# Substitutions in a minibinder against a bacterial aspartyl protease

The target is a bacterial aspartyl protease.

Target sequence: MGYNIFKMKENLQLKTRVKIANPTDISKYEEVDVIIDTGATFSVIKRERLKRLGISPIRKKKLKLANGDIIERDWGGACFIIEGKGEGVSDVIFAEENDTELLGLLSLEGMALSVDTKTGELKPIELFLL

Starting minibinder: SREIIRAIVDAIEAAADEAEREGVDLDDADDEELERFIEAVLRRARPYLSPRDLRRLRRRLRRYGGGLMSHYLAYLKRLA

Predicted structure:
Amino acid sequence: MGYNIFKMKENLQLKTRVKIANPTDISKYEEVDVIIDTGATFSVIKRERLKRLGISPIRKKKLKLANGDIIERDWGGACFIIEGKGEGVSDVIFAEENDTELLGLLSLEGMALSVDTKTGELKPIELFLL
Amino acid sequence: SREIIRAIVDAIEAAADEAEREGVDLDDADDEELERFIEAVLRRARPYLSPRDLRRLRRRLRRYGGGLMSHYLAYLKRLA
Repeated sequence: MGYNIFKMKENLQLKTRVKIANPTDISKYEEVDVIIDTGATFSVIKRERLKRLGISPIRKKKLKLANGDIIERDWGGACFIIEGKGEGVSDVIFAEENDTELLGLLSLEGMALSVDTKTGELKPIELFLL
Repeated sequence: SREIIRAIVDAIEAAADEAEREGVDLDDADDEELERFIEAVLRRARPYLSPRDLRRLRRRLRRYGGGLMSHYLAYLKRLA
């Protein structure tokens, strides 16, 4: 509860444009506008987008939904790039057709970014840059 | 600096080569194998990094040890 309260006054839903790429060839990417959700562990990206980028699932992961249901989704790794802000490799969940695409906590950490609670903007963290 | 980044990439690649020669698959390493790899990286990187940055590198390497190490290594090769 406490963390979402900081965003409610100015932006009820934060969005950013992110480039998604295969770590083996980051010159080939797709741009997608995604919701930033620091309450979600994993980023969720459409399966067809990841397939076009040559990103294959590594294994399945069990995910607990807000209603308590447990589902399974394919899981893998992708490079996430926010131009002018940061980039890095992190986990990705392969979205099914009705899933909403989002940028989760592990991808923000992979890019060494955090959400400024006053402005809703992405800002760098003091982290090692690799 | 670029010199420091290159030194760290070299340290990671050297430790990964060592693990491979010992038959370790870093994407399927157990906790002991992963920690040996991490210590090998840190040992090689120590001359270039503060204790704070060494702790940060350790955390990052641990995060990739759950199946993403090969993705991370591939990404690092593109940076170099």

All structures and binding outcomes described here are computed predictions rather than measurements.

## I8->V, R60->K, L68->I

The first candidate alters three helices of the binder. I8 (helix 1) rests against target F128 and L130, R60 (helix 3) contacts L130 and hydrogen-bonds to its backbone, and L68 (helix 4) lies on target W75, S90 and D91.

Predicted affinity is much lower, so the starting design remains the incumbent. I68 keeps the same partners, but V8 loses steady contact, K60 retains only the hydrogen bond, and binder R56 leaves target E126. Thinner coverage of the target's hydrophobic tail is a plausible cause.

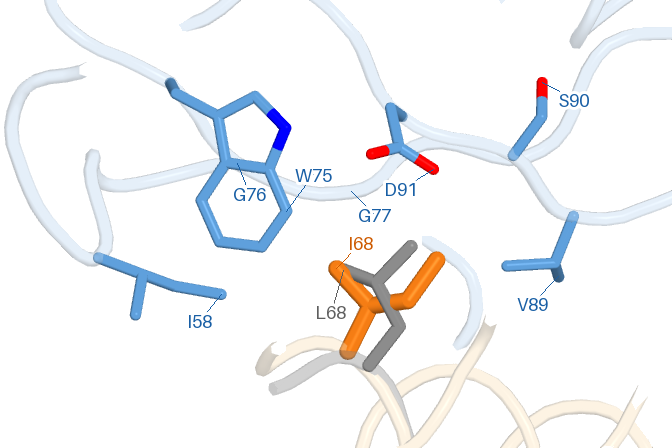
L68->I near target W75, S90 and D91, with the old side chain gray, the new one orange and target residues blue. Here and below, any dashes link polar atoms that lie close in one sampled model; the discussion ignores those that don't recur across predictions.

## D53->H

Binder D53, in helix 3, has no stable partner on the target. With histidine there, the candidate is inferior by the score and is dropped. H53 also makes no lasting contact, so the contacts leave the decline unexplained.

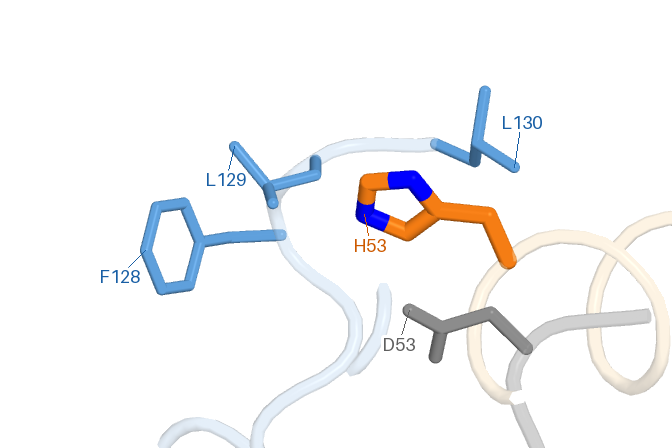
D53->H near target F128, L129 and L130.

## H71->N

In helix 4, binder H71 sits against target P23, I58 and G77. Asparagine gives higher predicted affinity, and this candidate becomes the incumbent. N71 touches only P23, so the gain does not come from added contacts at this position. A compact polar side chain may fit more easily than the imidazole ring.

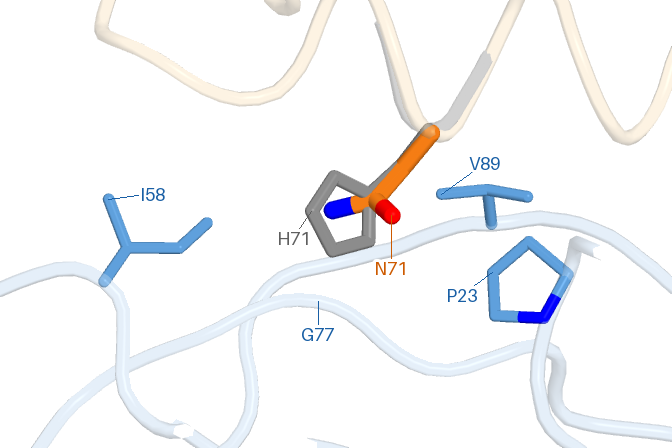
H71->N among target P23, I58 and G77.

## R56->L, Y64->V, G67->D

Binder R56 forms a salt bridge with target E126, while Y64 lies on target V89 and hydrogen-bonds to its backbone. G67, in the loop before helix 4, grazes target I58, R59 and W75.

The candidate is far inferior by the score and cannot be reliably placed on the target. Valine lacks the tyrosine's reach and hydroxyl, and aspartate may strain a glycine-rich loop, but these effects cannot be separated.

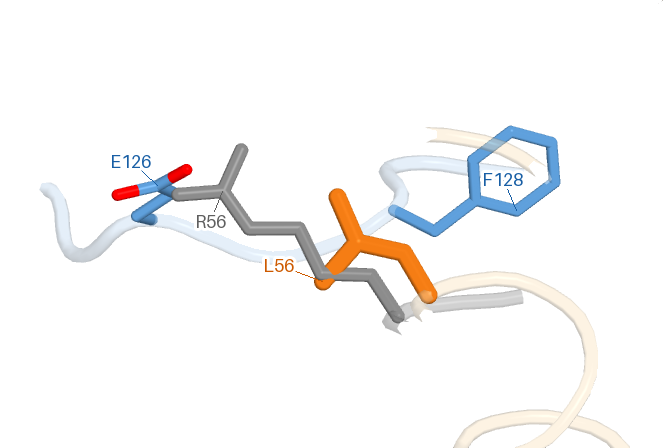
R56->L beside target E126 and F128.

## D53->N, R59->Q, R63->K

These substitutions all fall in helix 3. Binder D53 brushes target F128, binder R59 has no steady partner, and R63 lightly touches target E109 and G110.

Predicted affinity is much lower than the incumbent's. K63 gains a salt bridge to target E109, N53 and Q59 make no stable contact, and binder R56 loses its bridge to target E126. This exchange of ion pairs does not readily explain so large a decline.

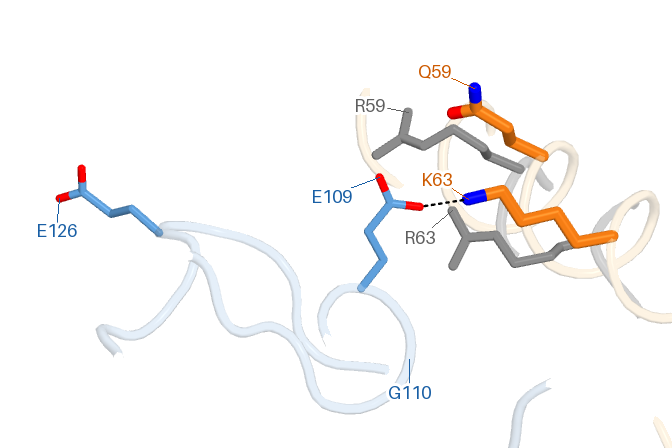
R63->K and R59->Q with target E109, G110 and E126.

## R60->W, A74->W, Y75->I

Binder R60 holds target L130, and A74 in helix 4 rests on target T24. The neighboring Y75 covers target C79, E87 and V89 and hydrogen-bonds to E87.

By the score the result is far inferior, and its binding mode is uncertain. Tryptophan may crowd a space suited to alanine, while isoleucine offers neither the broad ring nor the hydroxyl of Y75.

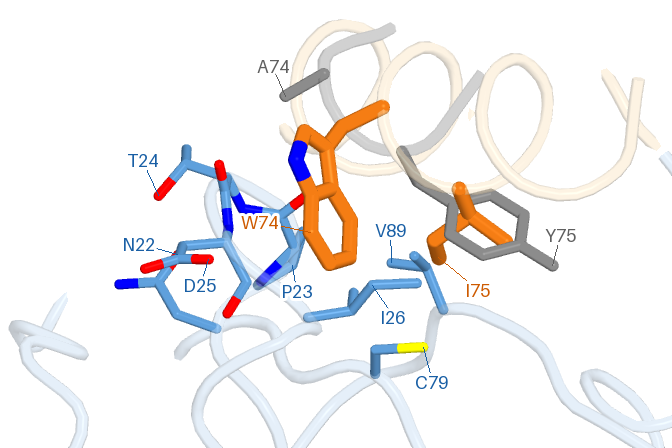
Y75->I and A74->W, overlaid on the incumbent's pose, near target P23, T24, C79 and V89.

## R60->K, G66->M, A74->G

Besides R60 at target L130 and A74 at target T24, this candidate changes binder loop residue G66, whose backbone hydrogen-bonds to target R59.

Predicted affinity is again much lower, and no dependable arrangement emerges. Methionine could restrict the loop, glycine could loosen helix 4, and lysine lacks arginine's branched array of hydrogen-bond donors.

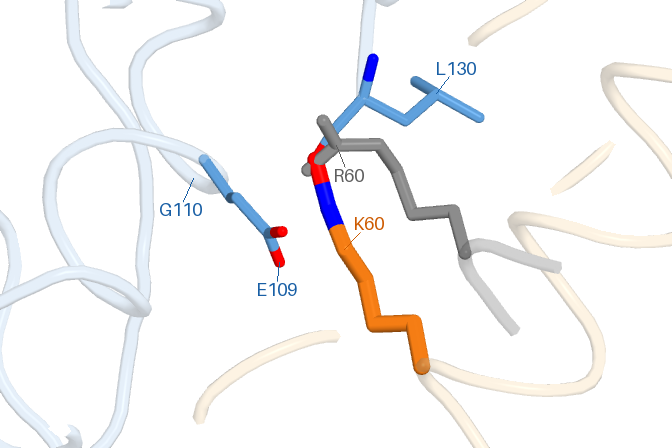
R60->K near target E109, G110 and L130.

## R60->Y, Y64->V, G67->W

Binder R60 and Y64 hydrogen-bond to the backbone of target L130 and V89, respectively, while G67 skims target I58, R59 and W75.

This combination is far inferior by the score, and the model cannot settle on a complex. Disturbing both hydrogen bonds while putting a large ring into the loop probably removes too much support.

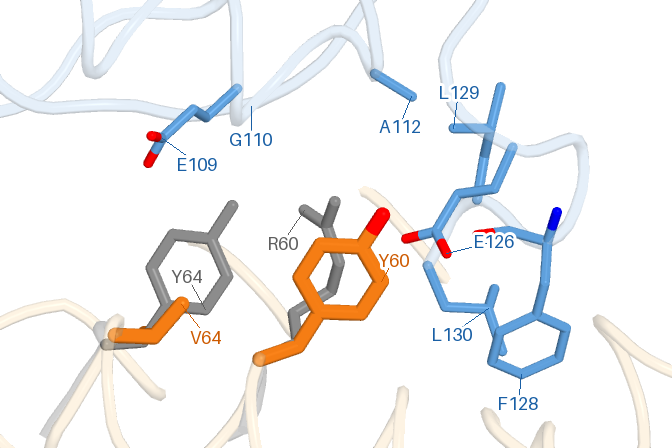
R60->Y and Y64->V, overlaid on the incumbent's pose, near target E109, F128 and L130.

## A7->R, R56->L, L79->R

Binder A7, in helix 1, has no steady contact. R56 pairs with target E126, and L79, near the end of helix 4, just reaches target L130.

Predicted affinity is higher, and all three substitutions enter the incumbent. L56 now lies against target F128, R79 forms a salt bridge with target E87, and R7 stays unengaged. Binder Y75 also gains contact with target P23, and R78 a hydrogen bond to the backbone of target T24.

Leucine suits an aromatic neighbor and arginine an acidic one, so either may contribute. The bridge from binder position 56 to target E126 is evidently dispensable in this setting.

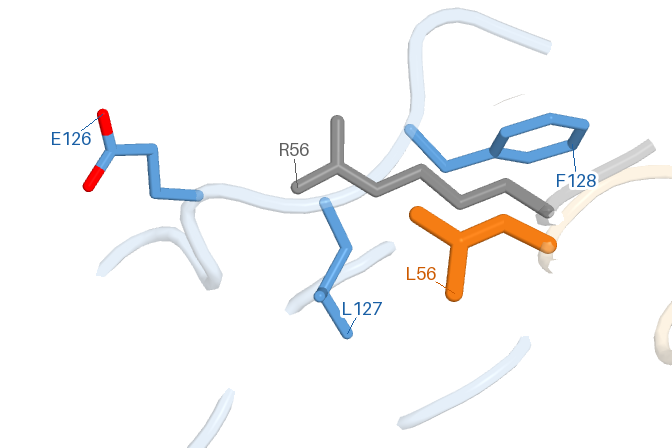
R56->L beside target E126, L127 and F128.

## R52->W, L56->F, Y72->F

In helix 3, binder R52 rests on target L127 and L56 on target F128. Y72, in helix 4, has only marginal contact with target V89 and L130.

The candidate proves far inferior by the score. W52 hardly reaches L127, F56 has no steady partner, and F72 only brushes V89. Binder L57 also leaves target F128, and R79 loses its bridge to target E87. The larger rings may fit poorly against the target's tail despite their hydrophobicity.

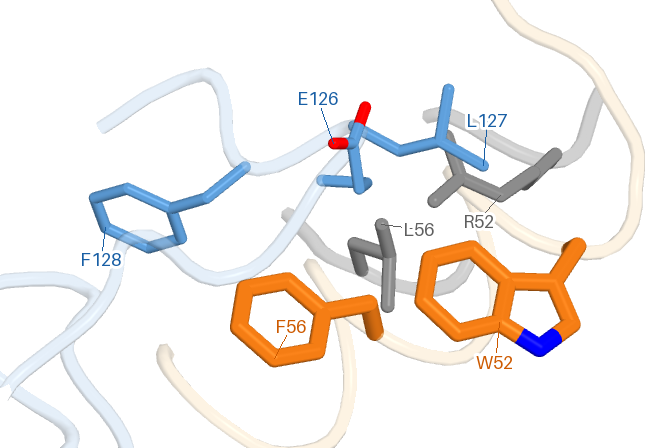
L56->F and R52->W near target E126, L127 and F128.

## R60->M, Y64->F, L68->G

Binder R60 now hydrogen-bonds to the backbone of target E109, G110 and L130, and touches F128 and L130. Y64 engages target V89, and L68 covers target W75, S90 and D91.

Much lower predicted affinity follows, with no trustworthy placement. Methionine and phenylalanine retain bulk but cannot donate side-chain hydrogen bonds, and glycine removes the leucine's packing surface. Any of these losses could matter.

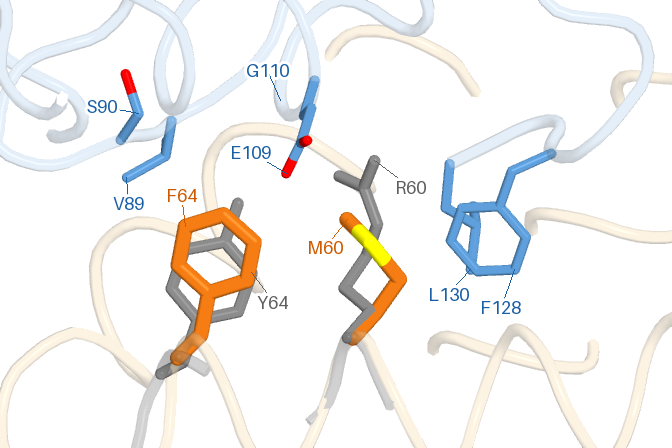
R60->M and Y64->F, overlaid on the incumbent's pose, near target V89, E109, G110 and L130.

## G65->A

Binder G65, at the end of helix 3, has no regular contact with the target. Alanine leaves predicted affinity essentially unchanged, and the incumbent stays.

A65 is likewise unengaged. Binder Y72 gains a hydrogen bond to the backbone of target L130, while the links of Y75 to target P23, R78 to the backbone of target T24 and R79 to target E87 lapse. The position appears to tolerate a methyl group.

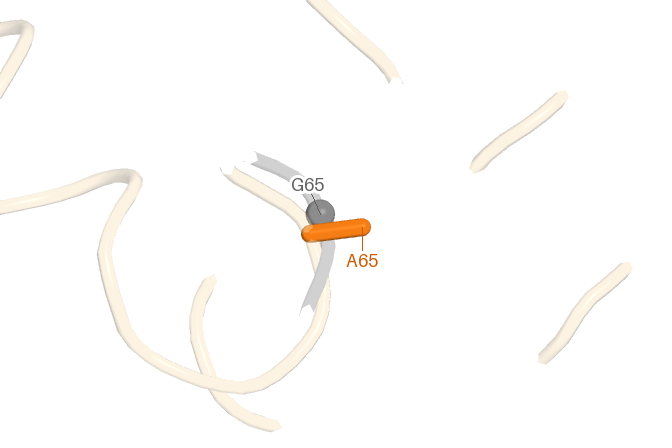
G65->A, with no target residue near enough to be drawn.

## R52->E, L68->F, N71->D

Binder R52 contacts target L127, L68 lies on target W75, S90 and D91, and N71 touches target P23.

The candidate is far inferior by the score, with its position unresolved. Added negative charge may be unwelcome on a surface carrying D91 and E126, and phenylalanine may not fit the leucine's place.

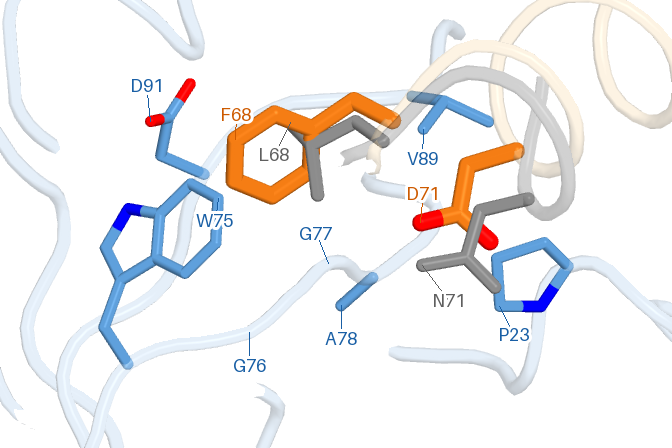
L68->F and N71->D, overlaid on the incumbent's pose, near target P23, W75 and D91.

## R60->I, L68->R, N71->A

Here the substitutions affect binder R60 with its hydrogen bonds to the target backbone, L68 at target W75, and N71 at target P23.

Predicted affinity ends up much lower, and the model finds no convincing complex. Isoleucine cannot reproduce the arginine's bonds. Any attraction of R68 to target D91 seems insufficient to offset the combined changes.

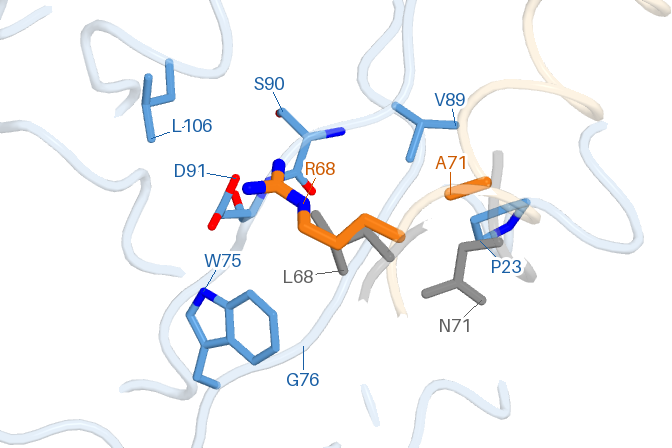
L68->R and N71->A, overlaid on the incumbent's pose, near target P23, W75 and D91.

## R52->E, L68->M, R79->Y

Binder R52 lies along target L127, L68 sits on the patch around target W75, and R79 pairs with target E87.

By the score this candidate is far inferior, and its docking is unreliable. Methionine is a mild replacement for leucine, but it arrives with a charge reversal and a tyrosine unable to form a salt bridge, so its own effect is unknown.

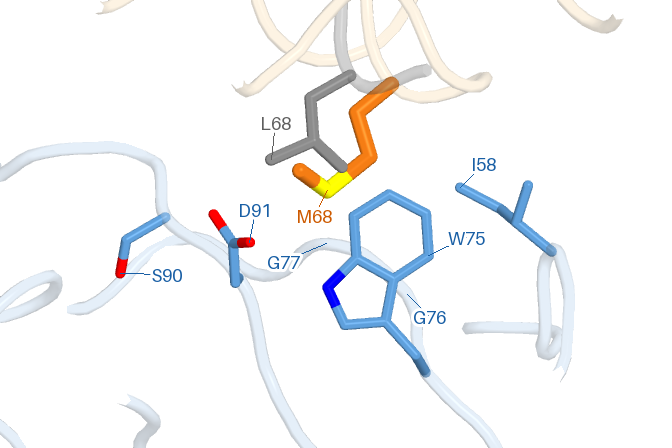
L68->M near target W75, S90 and D91.

## R52->Q, L57->F, R60->L

These helix 3 residues of the binder line the target's tail, with R52 at L127, L57 at F128, and R60 at F128 and L130.

Predicted affinity is much lower, and the interface cannot be modelled with confidence. Leucine cannot supply the hydrogen bonds of R60, and F57 may crowd target F128.

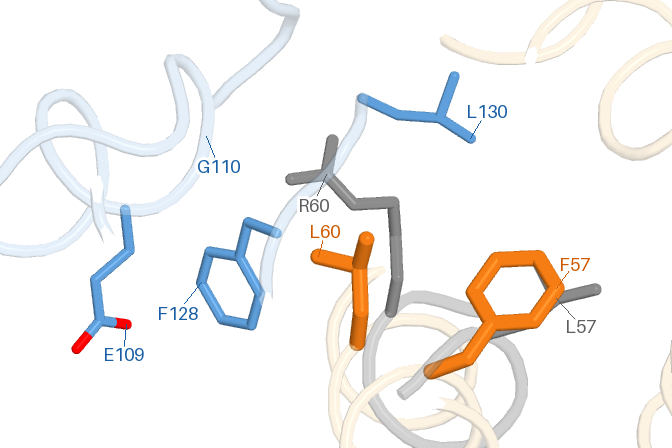
R60->L and L57->F near target E109, F128 and L130.

## V9->K, N71->I, L76->W

Binder V9 (helix 1) and L76 (helix 4) each graze target L130, while N71 contacts target P23.

The result is far inferior by the score, with no well-defined binding mode. A charge and a bulky ring may disrupt the hydrophobic surroundings of target L130, and branched isoleucine may fit poorly beside P23.

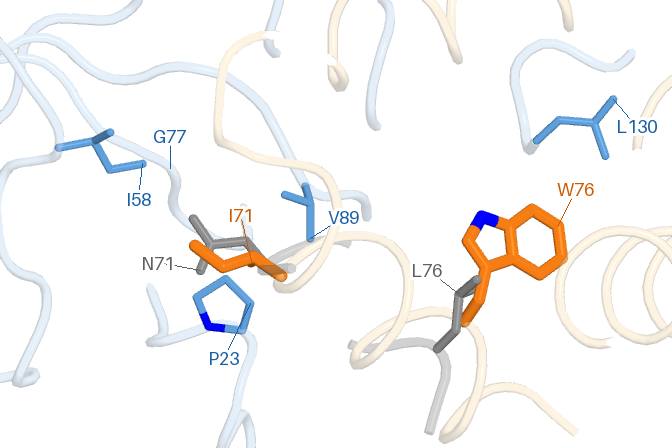
N71->I and L76->W near target P23, I58 and L130.

## I5->V, L34->F, R78->S

Binder I5, in helix 1, contacts target L129 and L130, whereas L34, in helix 2, has no steady target partner. R78, in helix 4, rests on target T24 and hydrogen-bonds to its backbone.

Higher predicted affinity makes this candidate the incumbent. S78 touches target I26 and hydrogen-bonds to its backbone, V5 only brushes target L130, and F34 remains unengaged. Binder I8 gains contact with target F128 and A74 with target P23, although R60 loses its bond to target G110. The short serine may let helix 4 settle against this target loop, but no candidate isolates its effect.

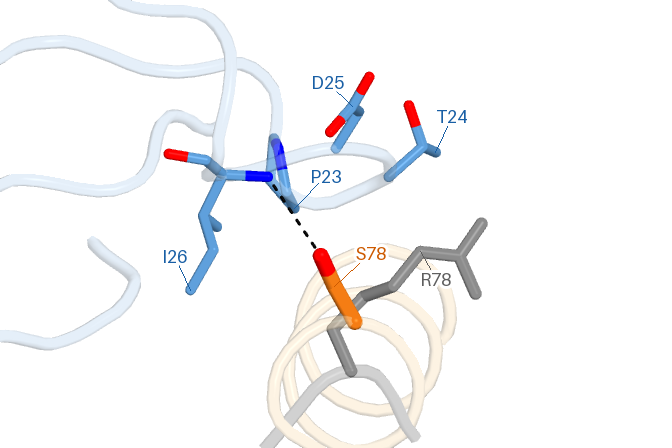
R78->S beside target P23, T24, D25 and I26.

## R63->K

Binder R63 lies against target E109, forms a salt bridge with it, and hydrogen-bonds to the backbone of target L106.

With lysine, the candidate is about level by the score, and the incumbent is retained. K63 keeps only the salt bridge, while binder I8 and L49 lose contact with target F128. A positive charge facing E109 may be enough here.

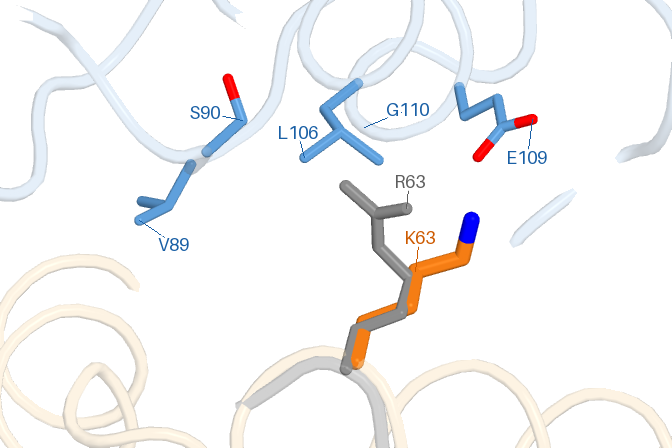
R63->K near target L106, E109 and G110.

## The resulting design and the target's preferences

The best design overall carries I5->V, A7->R, L34->F, R56->L, H71->N, R78->S and L79->R. Its predicted affinity is much higher than that of the starting design, and its interface is modelled with confidence.

Final sequence: SREIVRRIVDAIEAAADEAEREGVDLDDADDEEFERFIEAVLRRARPYLSPRDLRLLRRRLRRYGGGLMSNYLAYLKSRA

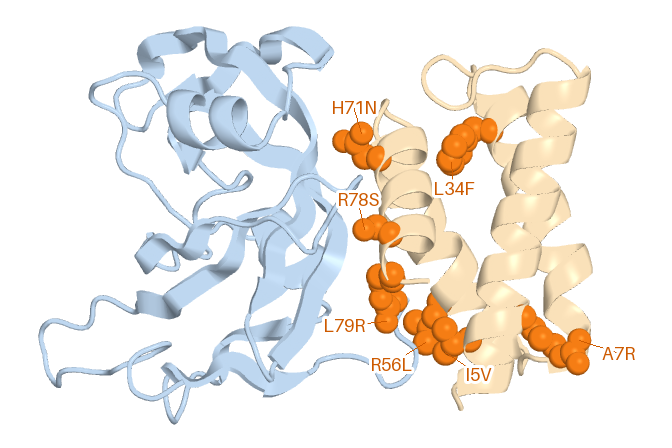
The final complex, with the target pale blue, the binder pale orange and side chains that differ from the start as orange spheres.

At the target's tail, the predictions favor aliphatic side chains such as binder I8 and L49 against F128, together with R60 hydrogen-bonding to the backbone of L130. In the middle of the interface they favor binder Y64 bonded to the backbone of target V89, G66 bonded to target R59, and L68 on target W75. Binder Y75 spans target P23, I26, C79, E87 and V89, offering both a ring and a hydroxyl.

Along the target loop from P23 to I26, the favored side chains are compact, namely binder N71, A74 and S78. Acidic target residues meet positive charges, with binder R59 at E126, R63 (or lysine) at E109, and R79 at E87.

The predictions argue against replacing binder R60, Y64 or L68, enlarging the loop glycines, adding bulky rings near the target's tail, or introducing acidic side chains at the interface. These cautions rest mostly on combined substitutions, so they identify sensitive regions more firmly than individual residues.